Antibody changes against a bacterial molybdopterin synthase sulfur carrier subunit

The surface this antibody Fv covers on its target, the bacterial molybdopterin synthase sulfur carrier subunit, has two main parts. One is a largely nonpolar helical patch of phenylalanine, leucines, alanines and prolines, with a glutamate and a glutamine among them. The other is a more polar loop carrying an aspartate, a valine and a serine. All structures and outcomes here come from computation, and none from measurement.

Target sequence: MPRDLSRLCGKPRASRIQSSHRAEVFQNGDMKITVQLFASLRDAVGARELEIEAPESATPFQIAERLALQFPKLAPHLPSISFAVDGEFVPADVSLQQVKELALLPPVSGG

Starting design: VH: QVQLQQSRAELARPGASVKMSCKASGYTSTYLEIQWVKQRPGQALEWIGYIEINTGDKKNNQKFKDKATLTADKSSSTAYMQLSSLTSDDSAVYYCARFIYPREYWGQGTTLTVSS VL: DIVLTQSPAILSVTPGDSVSLSCRASQSVSLFLHWYQQRSHESPRLLITYAISLASGIPSRFSGNGSGTDFTLNINSVETEDFGMYFCQQRVNTPYTFGGGTKLEIK

Numbering runs sequentially along each chain, without an antibody numbering scheme. At the start, light L31, F32, Y50 and S53 join heavy Y101 on the helical patch, while heavy Y31 meets target T59 and Q62. Heavy S29, T30 and R98 hold the target loop at D93 and S95, and a few other contacts reach the target's N-terminus.

Trial 1 is light R91L, in CDR-L3, where the arginine only grazes target L5. Computed binding goes down sharply against the starting design. The variant cannot be placed reliably on the target, and so faint a contact does not explain the loss. The arginine may support the neighbouring antibody loops.

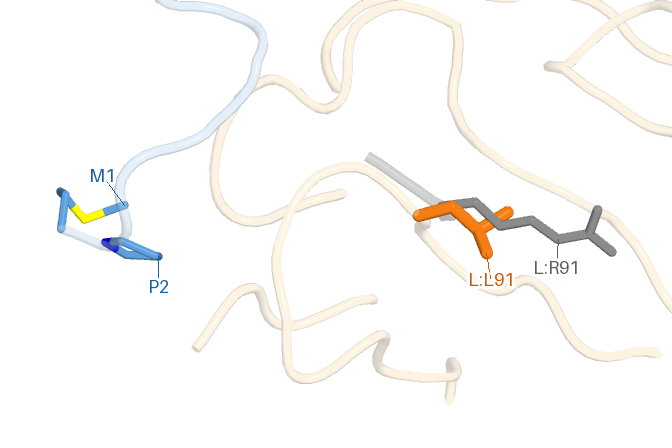
Light R91L with target M1 and P2, showing the old side chain in gray, the new one in orange and target residues in blue. Here and below, any dashes link polar atoms that lie close in one sampled model; a bond that most other predictions lack is treated as absent in the text.

Trial 2 makes light Y50F, in CDR-L2. The tyrosine lies against target F61, E65 and L78 and forms a hydrogen bond with E65. Predicted affinity falls steeply, and the binding geometry becomes uncertain. Phenylalanine keeps the ring and lacks only the hydroxyl, which suggests that the bond to target E65 is an important anchor.

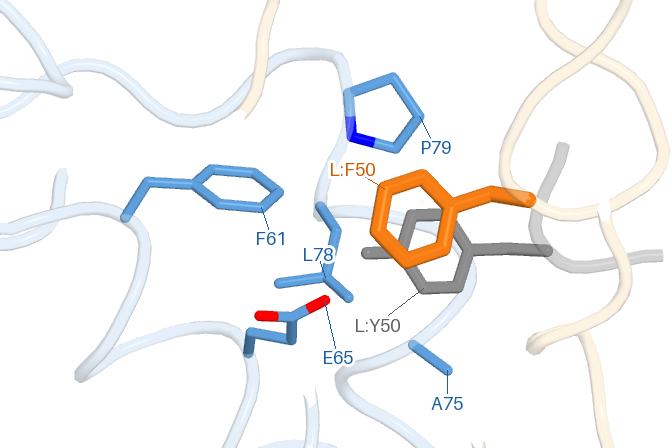
Light Y50F among target F61, E65, A75, L78 and P79.

Trial 3 is heavy P102V, at a CDR-H3 proline with no consistent target contact in the starting design. The variant is predicted to bind more weakly, with no dependable pose to inspect. Proline restricts the backbone, so one possibility is that valine loosens a useful loop shape.

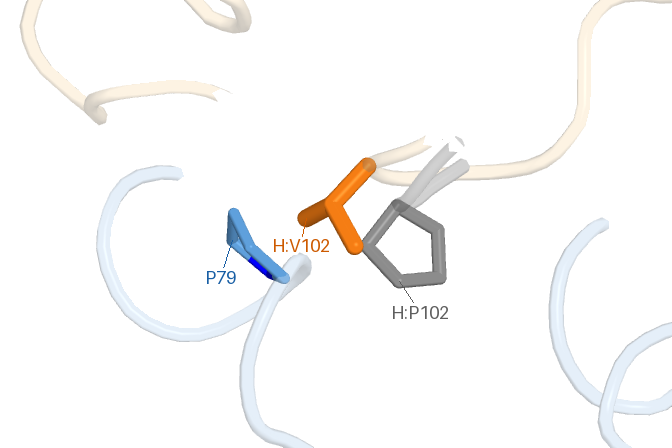
Heavy P102V with target P79.

Trial 4 brings in light F32I. This CDR-L1 ring rests on target L5, E65, A68 and L69. The predicted effect is strongly negative, and the new contacts cannot be assigned with confidence. A shorter, branched side chain probably cannot cover the helix surface as the flat ring does.

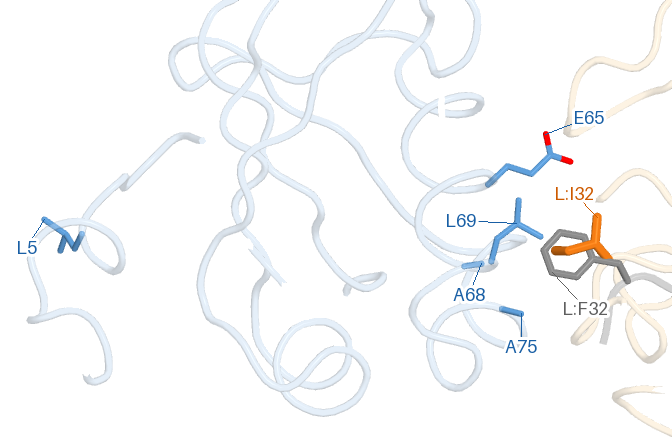
Light F32I beside target L5, E65, A68, L69 and A75.

Trial 5, still on the starting design, is heavy Y101K. The tyrosine, in CDR-H3, touches target F61 and P79. Predicted affinity rises, and this becomes the best design so far. The lysine keeps the contact with target F61 and gives up P79. Elsewhere, light L31 gains target P72, light Y50 gains target A75, and light S53 bonds to the backbone of target P76, while heavy T30 loses a hydrogen bond to target S95. Lysine's methylene groups can lie along an aromatic ring, and its slimmer shape may let the light chain settle onto the helices. Its charge could also suit target E65, although no salt bridge is seen.

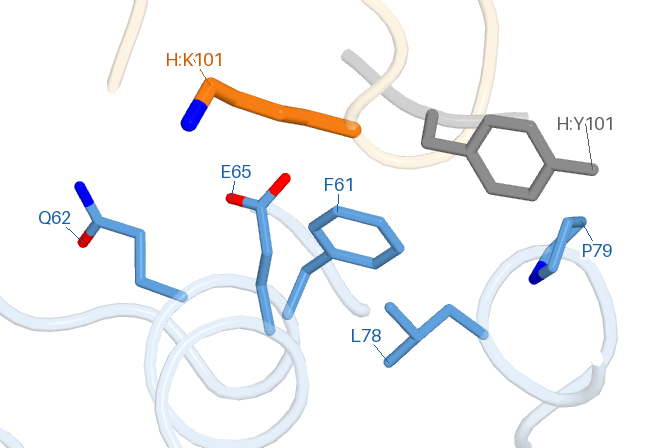
Heavy Y101K with target F61, Q62, E65, L78 and P79.

Trial 6 adds light Y50K to that design. The tyrosine now contacts target F61, A75, L78 and P79 and still bonds to E65. Computed binding goes down by a wide margin, leaving no trustworthy pose. Lysine could in principle pair with the glutamate, but it apparently cannot replace a rigid ring tipped with a hydroxyl.

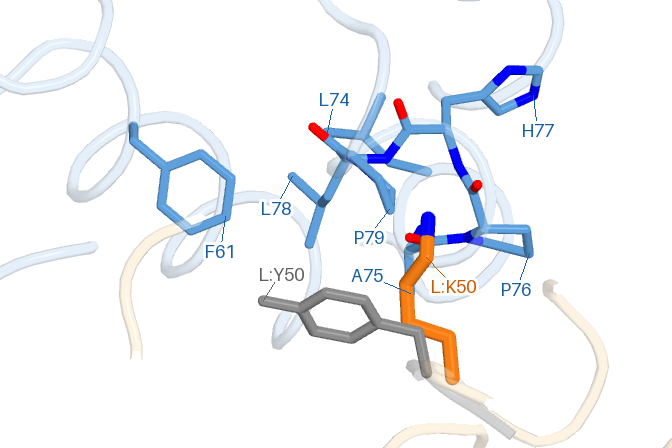
Light Y50K, laid onto the earlier design's pose, with target F61 and L74 through P79.

Trial 7 is light L31I, at a CDR-L1 leucine lying across target P72, A75 and P76. The variant is predicted to bind far more weakly, and its placement is unresolved. The two residues are isomers, so shape is the likely cause: branching next to the backbone may crowd the loop or turn the side chain away from the prolines.

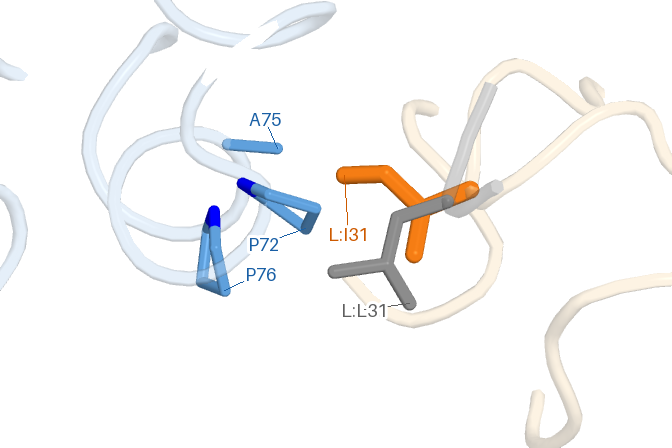
Light L31I next to target P72, A75 and P76.

Trial 8 makes light F32V, where the ring currently covers target E65, A68 and L69. Predicted affinity falls a long way, and no reliable complex emerges. Valine is smaller still than isoleucine, and both results suggest that hydrophobicity is insufficient here without the ring's reach and breadth.

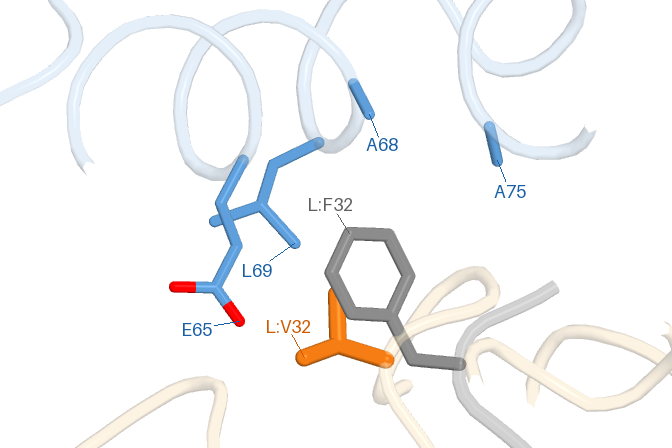
Light F32V with target E65, A68, L69 and A75.

Trial 9 is light S30A, at a CDR-L1 serine that just brushes target P72. The predicted effect is negative. The alanine makes no lasting target contact, although heavy S29 gains a hydrogen bond to target D93. These contacts do not account for the decline; the hydroxyl may help to shape or solvate its own loop.

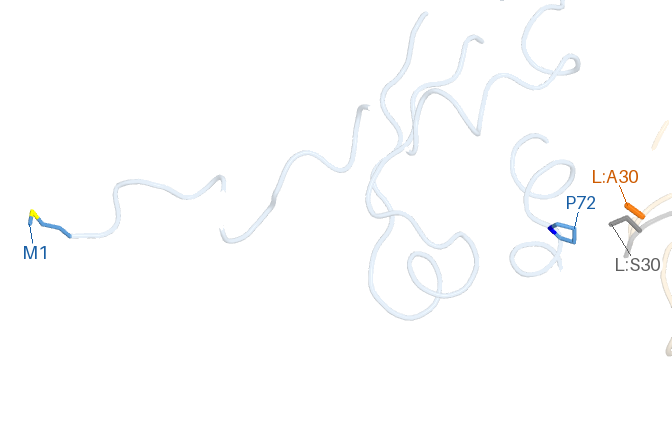
Light S30A with target M1 and P72.

Trial 10 introduces light Y50W, replacing the tyrosine that sits among target F61, A75, L78 and P79 and bonds to E65. Computed binding goes down heavily, and the pose is too uncertain to read. Tryptophan is aromatic and can donate a hydrogen bond, but its larger ring probably fits poorly and puts the donor in a different place.

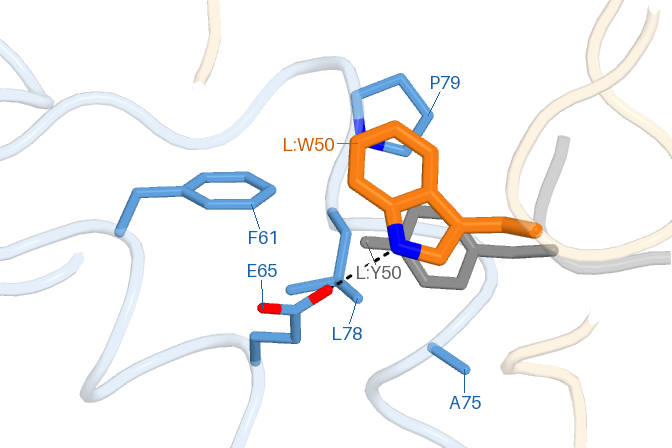
Light Y50W among target F61, E65, A75, L78 and P79.

Trial 11 is light S53V, in CDR-L2, where the serine forms a hydrogen bond with the backbone of target P76. The variant is predicted to bind more tightly, and the change joins heavy Y101K in the best design so far. Valine rests against target P76, and the antibody shifts on the target. Covering a nonpolar proline may be worth more than a hydrogen bond for which water competes, though the shift could also contribute.

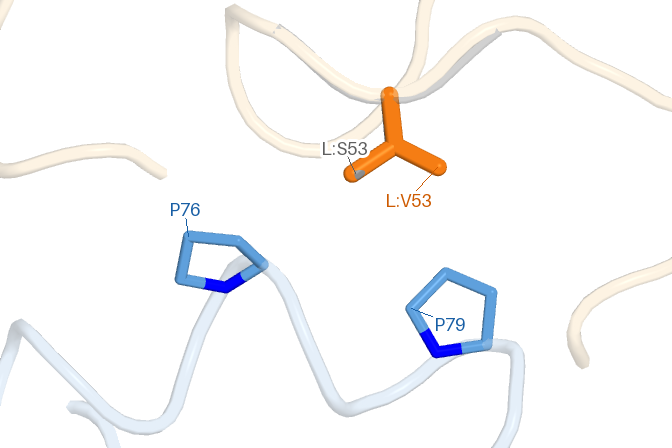
Light S53V with target P76 and P79, the old binder laid onto the new pose.

Trial 12 makes heavy S29D. This CDR-H1 serine touches target D93 and bonds to its backbone. Predicted affinity is essentially unchanged, and the change is not kept. In a shifted pose, the aspartate contacts target D93 and V94, lacks the backbone bond and brings its negative charge close to that of D93. The added packing may roughly offset those costs.

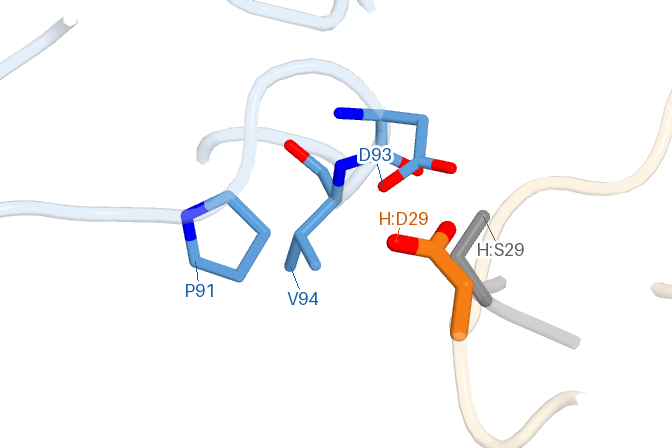
Heavy S29D beside target P91, D93 and V94.

Trial 13 is heavy Y50V, at a CDR-H2 tyrosine that has no regular contact with the target. Computed binding stays about level, so the tyrosine remains. The valine skims target A23 and V25, the pose moves, and heavy T30 loses its bond to the backbone of target S95. This position seems to contribute little with either side chain.

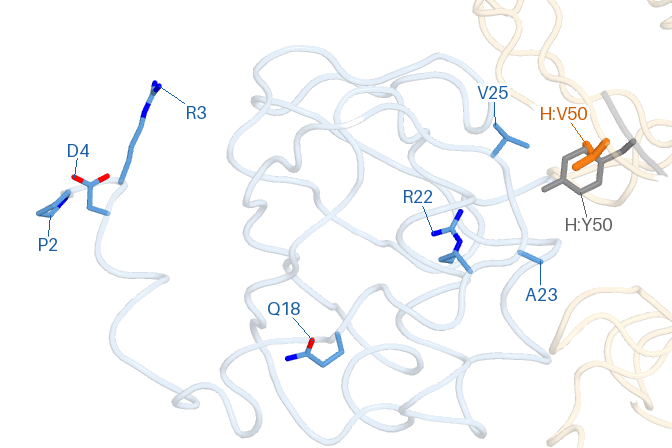
Heavy Y50V with target residues including R22, A23 and V25.

Trial 14 brings in light L31Y, where the leucine now touches target A75 and P76. The predicted effect is positive, and the change is carried forward with heavy Y101K and light S53V. The pose adjusts, and the tyrosine spans target P72 as well as A75 and P76. Aromatic rings often stack well on prolines, which may explain the gain. Like leucine, tyrosine also avoids isoleucine's branch next to the backbone.

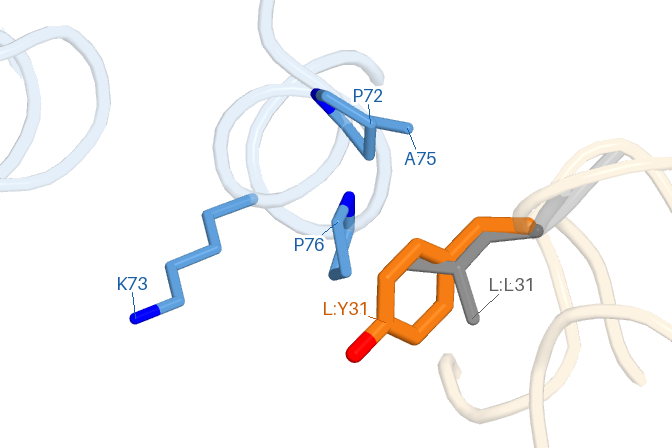
Light L31Y next to target P72, K73, A75 and P76.

Trial 15 applies light Y50W to this updated design, in which the tyrosine still meets target F61, A75, L78 and P79 and bonds to E65. Predicted affinity falls far below that of the best design so far, again without a credible pose. The nearby changes apparently do nothing to ease the preference for tyrosine's size and hydroxyl.

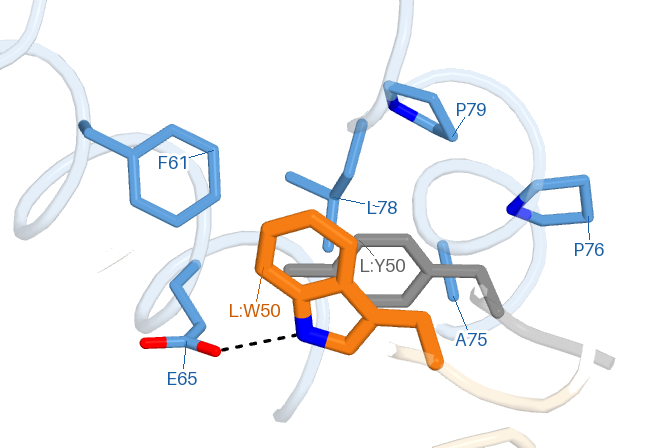
Light Y50W with target F61, E65, A75, P76, L78 and P79.

The best design overall carries heavy Y101K, light S53V and light L31Y, and it is predicted to bind far more tightly than the start. Its interface is modelled with confidence and also includes heavy P102 against target F61 and light I52 against target P76. The starting contacts with the target's N-terminus no longer feature.

Final design: VH: QVQLQQSRAELARPGASVKMSCKASGYTSTYLEIQWVKQRPGQALEWIGYIEINTGDKKNNQKFKDKATLTADKSSSTAYMQLSSLTSDDSAVYYCARFIKPREYWGQGTTLTVSS VL: DIVLTQSPAILSVTPGDSVSLSCRASQSVSYFLHWYQQRSHESPRLLITYAIVLASGIPSRFSGNGSGTDFTLNINSVETEDFGMYFCQQRVNTPYTFGGGTKLEIK

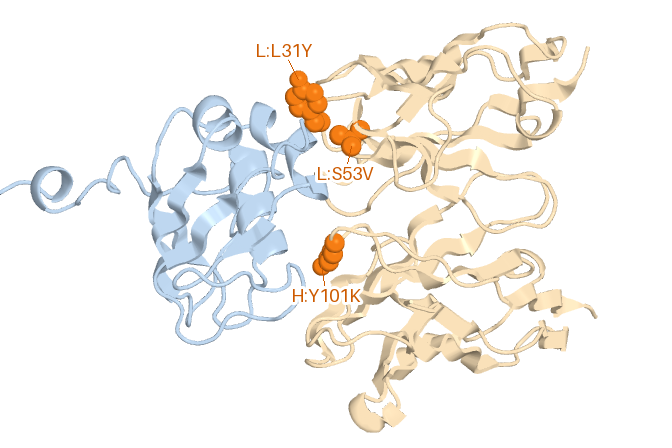
The whole final complex, with the target in pale blue, the binder in pale orange and the side chains that differ from the start as orange spheres.

Against this target, the predictions favor closely fitted light-chain aromatics over the helical patch. These are a tyrosine at light 50 to cover target F61 and its neighbours while bonding to E65, a phenylalanine at light 32 over target E65, A68 and L69, and a tyrosine at light 31 across target P72, A75 and P76. Around them, a small nonpolar valine at light 53 suits target P76, lysine does better than tyrosine at heavy 101 beside target F61, and proline is preferred to valine at heavy 102.

The polar side is held by heavy S29 and R98 at target D93, heavy T30 at target S95 and heavy Y31 at target Q62. Of these, only heavy S29 is varied, and an aspartate there brings no predicted gain. The predictions argue against replacing light Y50, even with another aromatic, and against side chains that branch next to the backbone at light 31 or 32. They also favor keeping light R91 and S30, although both make only faint contact with the target.